# Substitutions in a minibinder against a CENP-V/GFA protein

Our target is a CENP-V/GFA domain-containing protein from Pseudomonadota, or possibly one domain of it: MEAFGNELAGGCHCGNIRYRLQTGKSPAELPLRSCRCSFCRRIGARYTADPEGALRIGIADPAAVSRYRFASGVVDFLVCRRCGGMPAALTGIDGRTFGIVNANTLQTPLEGDAPVVDFSAETPEAGRERRRRTWIGRVTLPEGMEAPG

We start from this 68-residue minibinder: GKISTAELRREFERLKREGDGSPEAYAELARRAMDNDEFFDFLIRVPYEKIRSARGALELFFAELEAQ

Predicted starting complex, target first:
Amino acid sequence: MEAFGNELAGGCHCGNIRYRLQTGKSPAELPLRSCRCSFCRRIGARYTADPEGALRIGIADPAAVSRYRFASGVVDFLVCRRCGGMPAALTGIDGRTFGIVNANTLQTPLEGDAPVVDFSAETPEAGRERRRRTWIGRVTLPEGMEAPG
Amino acid sequence: GKISTAELRREFERLKREGDGSPEAYAELARRAMDNDEFFDFLIRVPYEKIRSARGALELFFAELEAQ
């Protein structure tokens, strides 16, 4: 039995990467923002999370998943090789996995503005602390899937 | 709705015996199965490296159910 009031499902278009986000927040209460970085801008991602929520990720065919990293390499973007979708990203902090969801991949769309934010001026430490504070702090990956760095 | 475990088994057995049997057909069935709670929870529990294909995921799932 979860203490969460809502479960939001989503995933890539072909369904290979699917997730379930459990949260005490209603869809209207979930934050929504876009990242200015060149990768996120090109894919049109809008991000949401609940630091007190839980994210469970299932993968039907592991061979069709790429873990894309760039720049500092601290974030693993899960990209489906079949349909090209990017439903979620992962990072590791102090041995724990944190996650963030591309809200465009939710089965039920989130409404509202997704203000563009620019994190390029952050130090690595500031970025890590922001992610610790704002990303989903309880992430369950398939057993044996390598945790993010 | 969601595909039931019984329906998922029927479709899987059909693909194995009388259906297309192609990798694409199994991939499509596995994608539908992601909405089934038992299958989704199974995919989180099974060692990730043991799943080599969509057909393999379905085979492992039903083998586990039969062993129960």

The target site combines strands, carrying R18, R20 and R56 through I59, with loops around C14, A60 and E143. From the binder's second helix, R31 and M34 reach this surface. Its third helix lays F40, L43 and I44 across the site, and the following loop adds Y48 and I51. Binder D35, D37 and D41 form salt bridges with target R18, R20 and R56, respectively.

All the structures and effects we discuss come from computer prediction, with nothing measured. We compare each mutant with the parent sequence, the best design up to that point.

## A30V and P47L

Once A30V and P47L are in the sequence, affinity is predicted to be much lower. In the parent, binder A30 grazes target A60, and binder P47 grazes target E143. The mutant has no reliable pose, and we cannot yet assign the loss to either substitution.

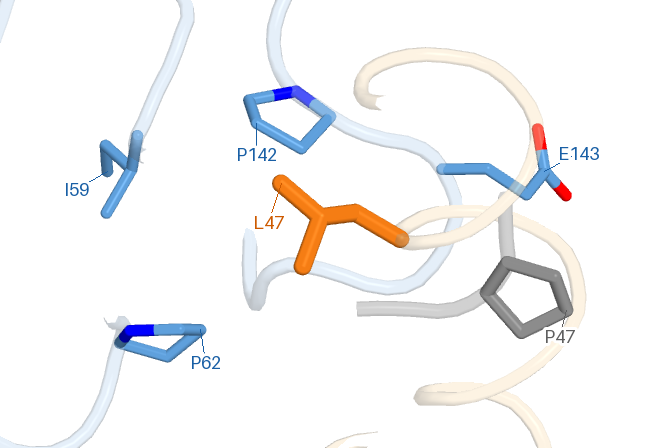
P47L is overlaid on the parent's pose near target I59, P62, P142 and E143, with the old side chain gray, the new one orange and the target blue. Only one of the repeated predictions is pictured each time, with dashes for its possible hydrogen bonds; some don't hold up in repeat predictions, and the text doesn't count them.

## D35Y

For D35Y, the predicted outcome is little change in affinity. The loop aspartate gives up its salt bridge with target R18, while tyrosine hydrogen-bonds to that arginine and lies against it. Perhaps one interaction pays for the other. We keep the parent.

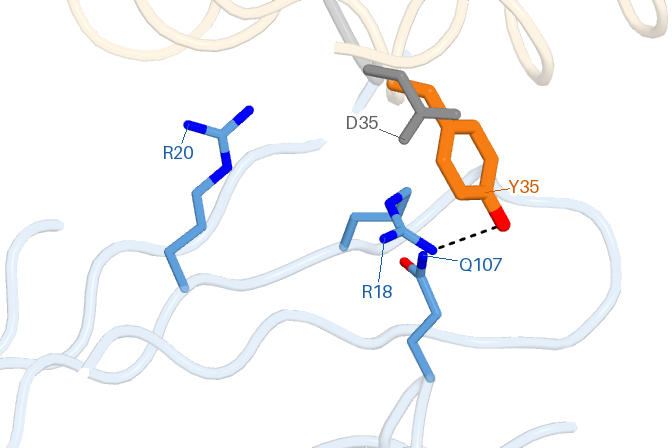
D35Y is shown with target R18, R20 and Q107.

## F40Y

Applied to this binder, F40Y is predicted to be very detrimental to binding. The phenylalanine sits against target R18, R20, R56 and G58, and with tyrosine no convincing pose emerges. The added hydroxyl may find neither room nor a hydrogen-bond partner.

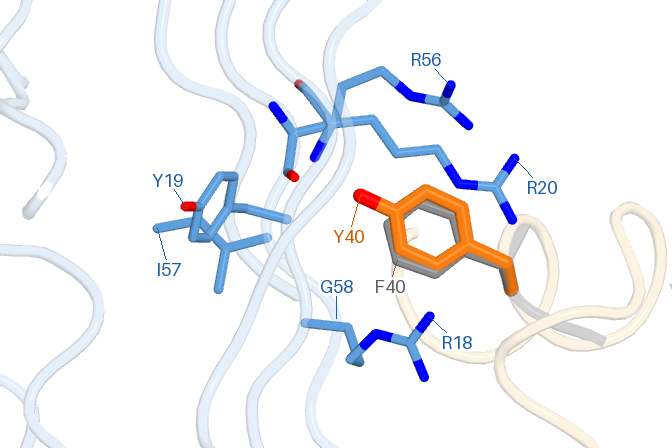
F40Y is overlaid on the parent's pose beside target R18, R20 and R56.

## A27F and D35S

With A27F and D35S in place, predicted affinity is about the same. On the second helix, alanine only brushes target R82, whereas phenylalanine reaches target C14, N16, D61 and R82. Serine, meanwhile, loses the salt bridge to target R18. A gain and a loss may cancel, or both may be small. Neither substitution is kept.

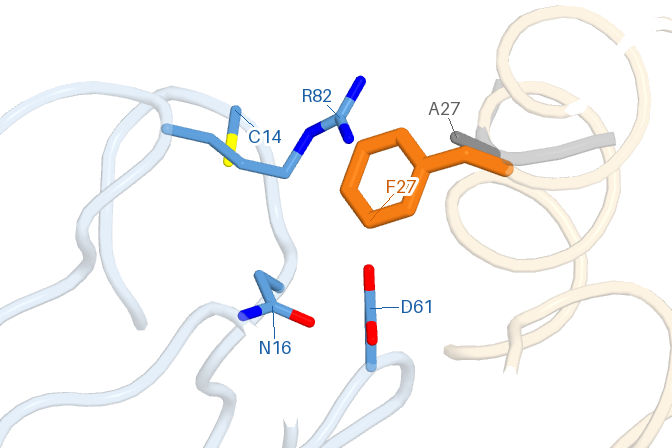
A27F is shown with target C14, N16, D61 and R82.

## A33S and A54V

For A33S with A54V, the prediction is a large gain in affinity. Binder A33, on the second helix, has no consistent partner, but S33 hydrogen-bonds to target R18, including through backbone. On the fourth helix, valine turns a glancing contact into packing against target A60.

Nearby, binder A30 gains a backbone hydrogen bond to target R18, and binder R31 loses its hydrogen bond to target C14. Both new side chains plausibly help, though we cannot divide the credit. This mutant becomes the parent sequence.

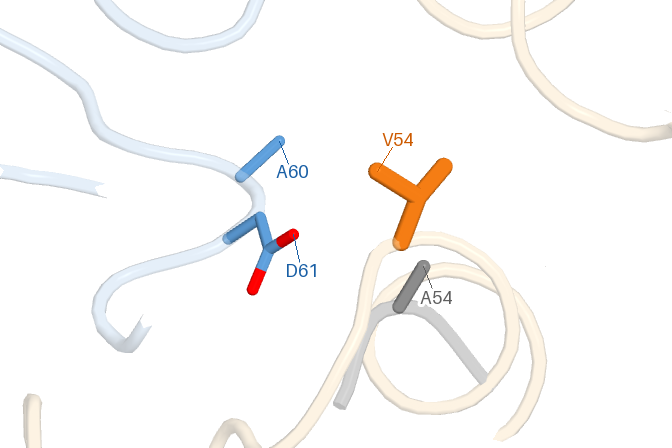
A54V is shown with target A60 and D61.

## P23G

In this binder, P23G is predicted to be neutral for binding. Proline and glycine alike only skim target R82, so this spot on the second helix seems peripheral. The parent stays.

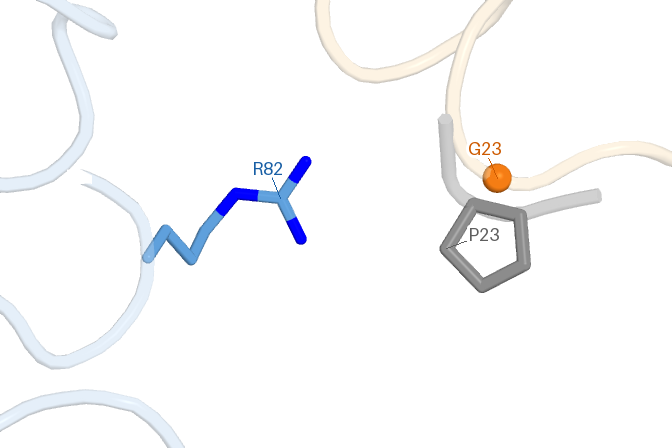
P23G is shown with target R82.

## A30Y

Once A30Y is introduced, affinity is expected to be far lower. The alanine's backbone hydrogen bond to target R18 disappears, and tyrosine makes only faint contact with target C14 and R18. A ring this large probably keeps the helix from settling close.

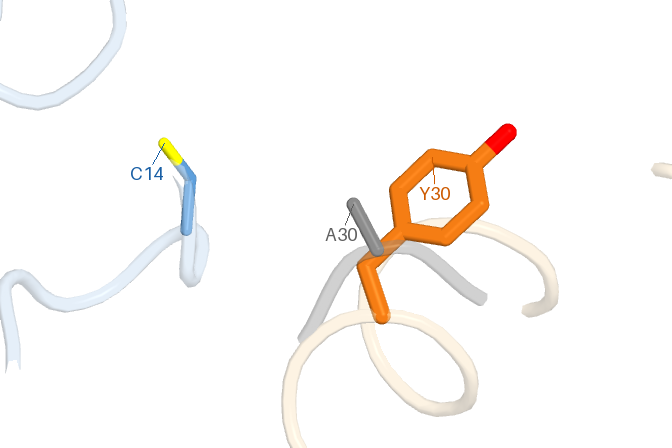
A30Y is shown with target C14.

## Y48D

For Y48D, the predicted outcome is a loss of affinity. The loop tyrosine rests against target I59, P62, P142, G144 and M145, with a backbone-to-backbone hydrogen bond to target E143. Aspartate retains only the contact with target P62. A short, charged side chain seems a poor match for this largely nonpolar patch.

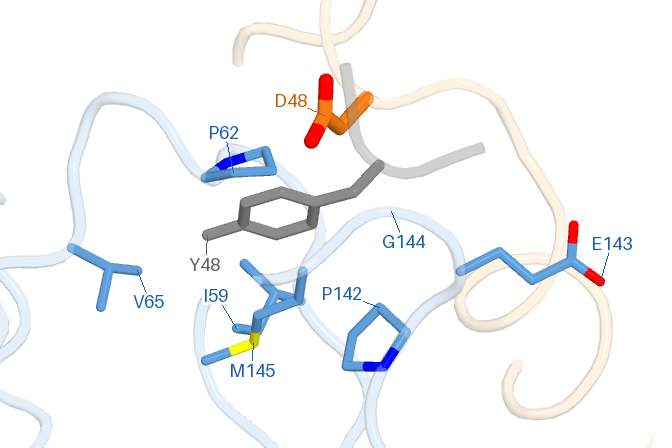
Y48D is shown with target I59, P62, P142, E143 and M145.

## A27Y

Applied to the parent, A27Y is predicted to benefit binding. Where alanine just brushes target C14, tyrosine packs against target C14, D61 and R82 and hydrogen-bonds to D61. Binder E24 also gains a salt bridge with target R82.

Recall that phenylalanine here brings no predicted gain. The hydroxyl may be the difference, although that mutant also carries D35S and has another parent. We carry A27Y forward.

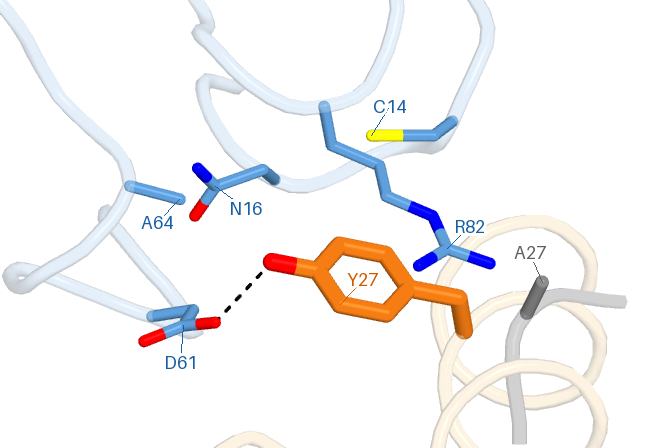
A27Y is shown with target C14, D61 and R82.

## F40W

With F40W in the sequence, modelled affinity is much lower. Phenylalanine now nestles among target R18, Y19, R20, R56 and I57, while tryptophan yields no dependable pose. Taken with F40Y, this suggests a snug space with little room for anything larger.

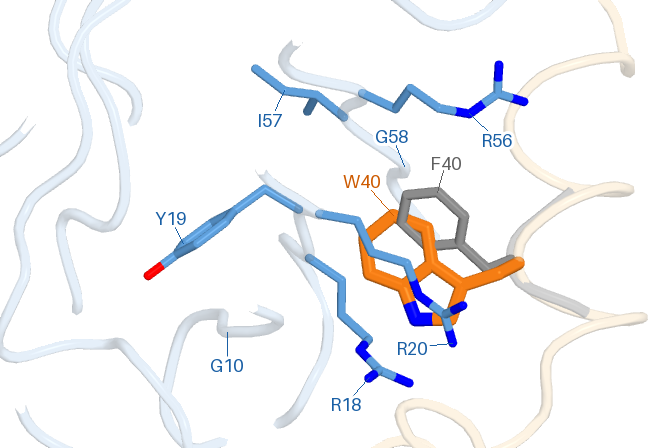
F40W is shown with target R18, Y19, R20, R56 and I57.

## P47F and I51V

For P47F with I51V, the prediction is a large loss of affinity. Phenylalanine adds packing against target E143 and G144, but the shorter valine loses isoleucine's hold on target P62. Binder V54 also leaves target A60. Removing proline may loosen the binder's loop, which would fit the P47L mutant too, but neither mutant isolates that position.

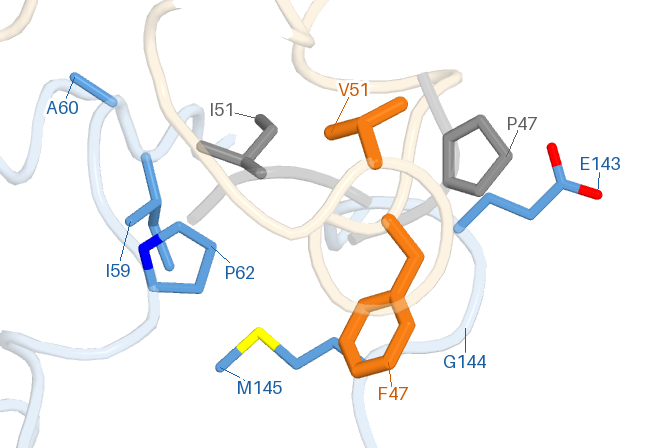
P47F and I51V are shown with target P62, E143 and G144.

## M34V and S53L

Applied together, M34V and S53L are predicted to be strongly detrimental to binding. Methionine reaches target G10, G11 and Q107; valine meets target G15 and R18 instead, keeping the backbone hydrogen bond to target R20. Loop position 53 of the binder hardly engages the target with either side chain, and binder V54 loses target D61. Methionine's reach may matter, but leucine could share the blame.

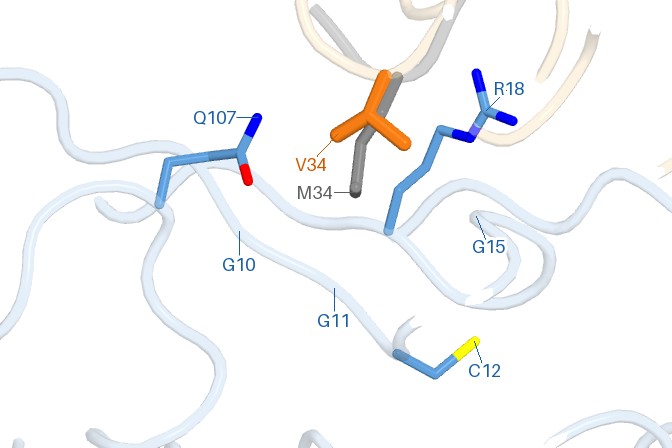
M34V is shown with target G10, G11, G15, R18 and Q107.

## A30V

Once A30V alone is added, affinity is predicted to be higher. Valine preserves the backbone hydrogen bond to target R18, and binder L43 gains contact with target G58. These contacts explain little, though valine may fill a space too small for tyrosine. The result also casts suspicion on P47L in our first mutant, allowing for the different parent. We keep A30V.

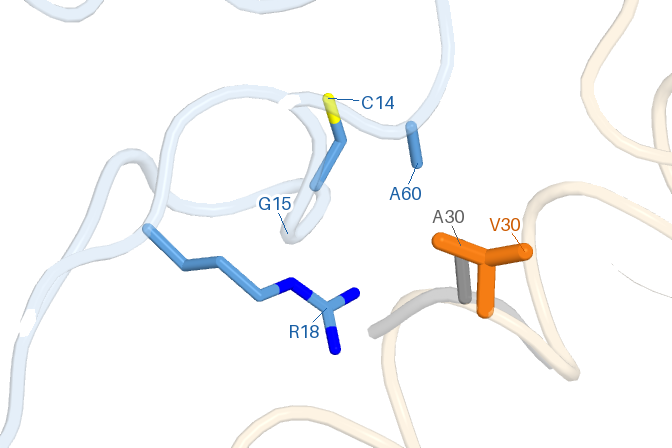
A30V is shown with target C14, G15, R18 and A60.

## R31P

For R31P, the predicted outcome is essentially unchanged affinity. Arginine lies against target H13 and C14, and proline keeps only C14. Binder V30 picks up target G15 and N16, perhaps in compensation. Proline usually strains a helix, but no net cost appears here. The parent stays.

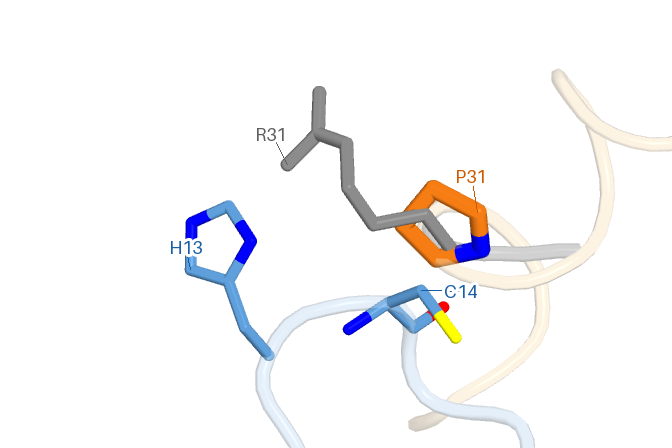
R31P is shown with target H13 and C14.

## R52K

In this binder, R52K is expected to be neutral for binding. Neither side chain makes lasting contact with the target from this loop, and the positive charge is conserved. We retain arginine.

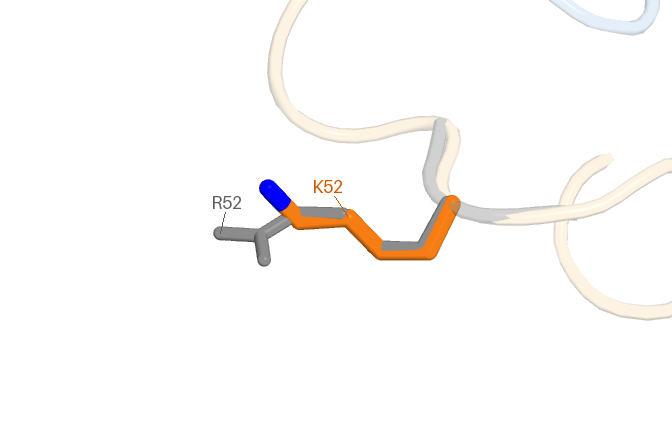
R52K is shown with no target residue near enough to draw.

## L43F and R45S

With L43F and R45S in the third helix, predicted affinity is much lower. Phenylalanine meets the same target residues as leucine: R18, G58, I59 and A60. Serine, like arginine, only grazes target E143. Binder F39 loses target R18, which might reflect crowding, but the contacts do not explain so large a drop or single out either substitution.

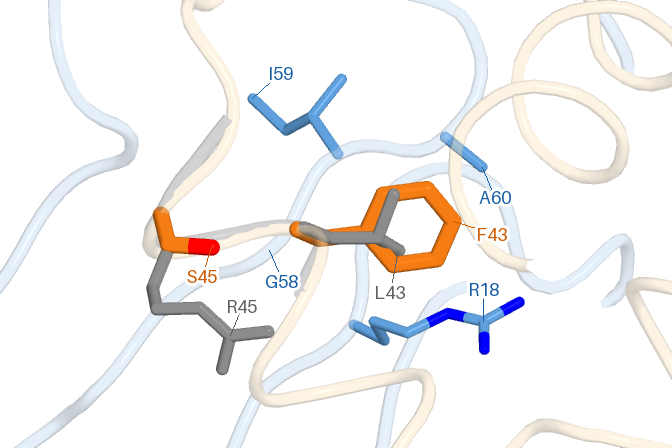
L43F and R45S are shown with target R18, G58, I59 and A60.

## The resulting design

Our best design carries A27Y, A30V, A33S and A54V: GKISTAELRREFERLKREGDGSPEAYYELVRRSMDNDEFFDFLIRVPYEKIRSVRGALELFFAELEAQ

It has a confidently modelled interface and is predicted to bind much better than the starting design.

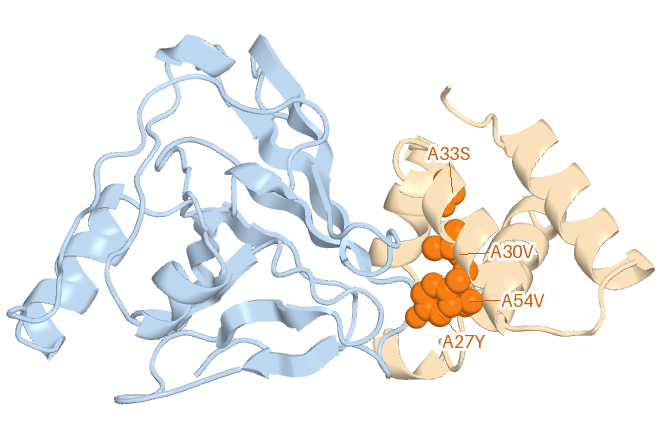
The final complex shows the target in pale blue, the binder in pale orange and the changed side chains as orange spheres.

## What this target wants

The predictions favor a close-fitting hydrophobic core on the target's strands. That means phenylalanine at binder position 40, flanked by L43 and I44, with M34 nearby. Binder Y48 covers the nonpolar patch around target P62 and P142, and both I44 and Y48 bond through their backbones to target E143.

Around this core, the predictions favor a tyrosine at binder position 27 that can hydrogen-bond to target D61, and a compact valine at 30. They also favor, as a pair, binder S33 bonding to target R18 and binder V54 against target A60. Binder D37 and D41 complement target R20 and R56, though neither is tested. Binder positions 23, 31, 35 and 52 tolerate the substitutions tried.

The predictions argue against larger rings at binder position 40, tyrosine at 30 and aspartate at 48. Binder M34, L43, P47 and I51 are best left alone too, with less certainty, because each is changed only alongside another substitution.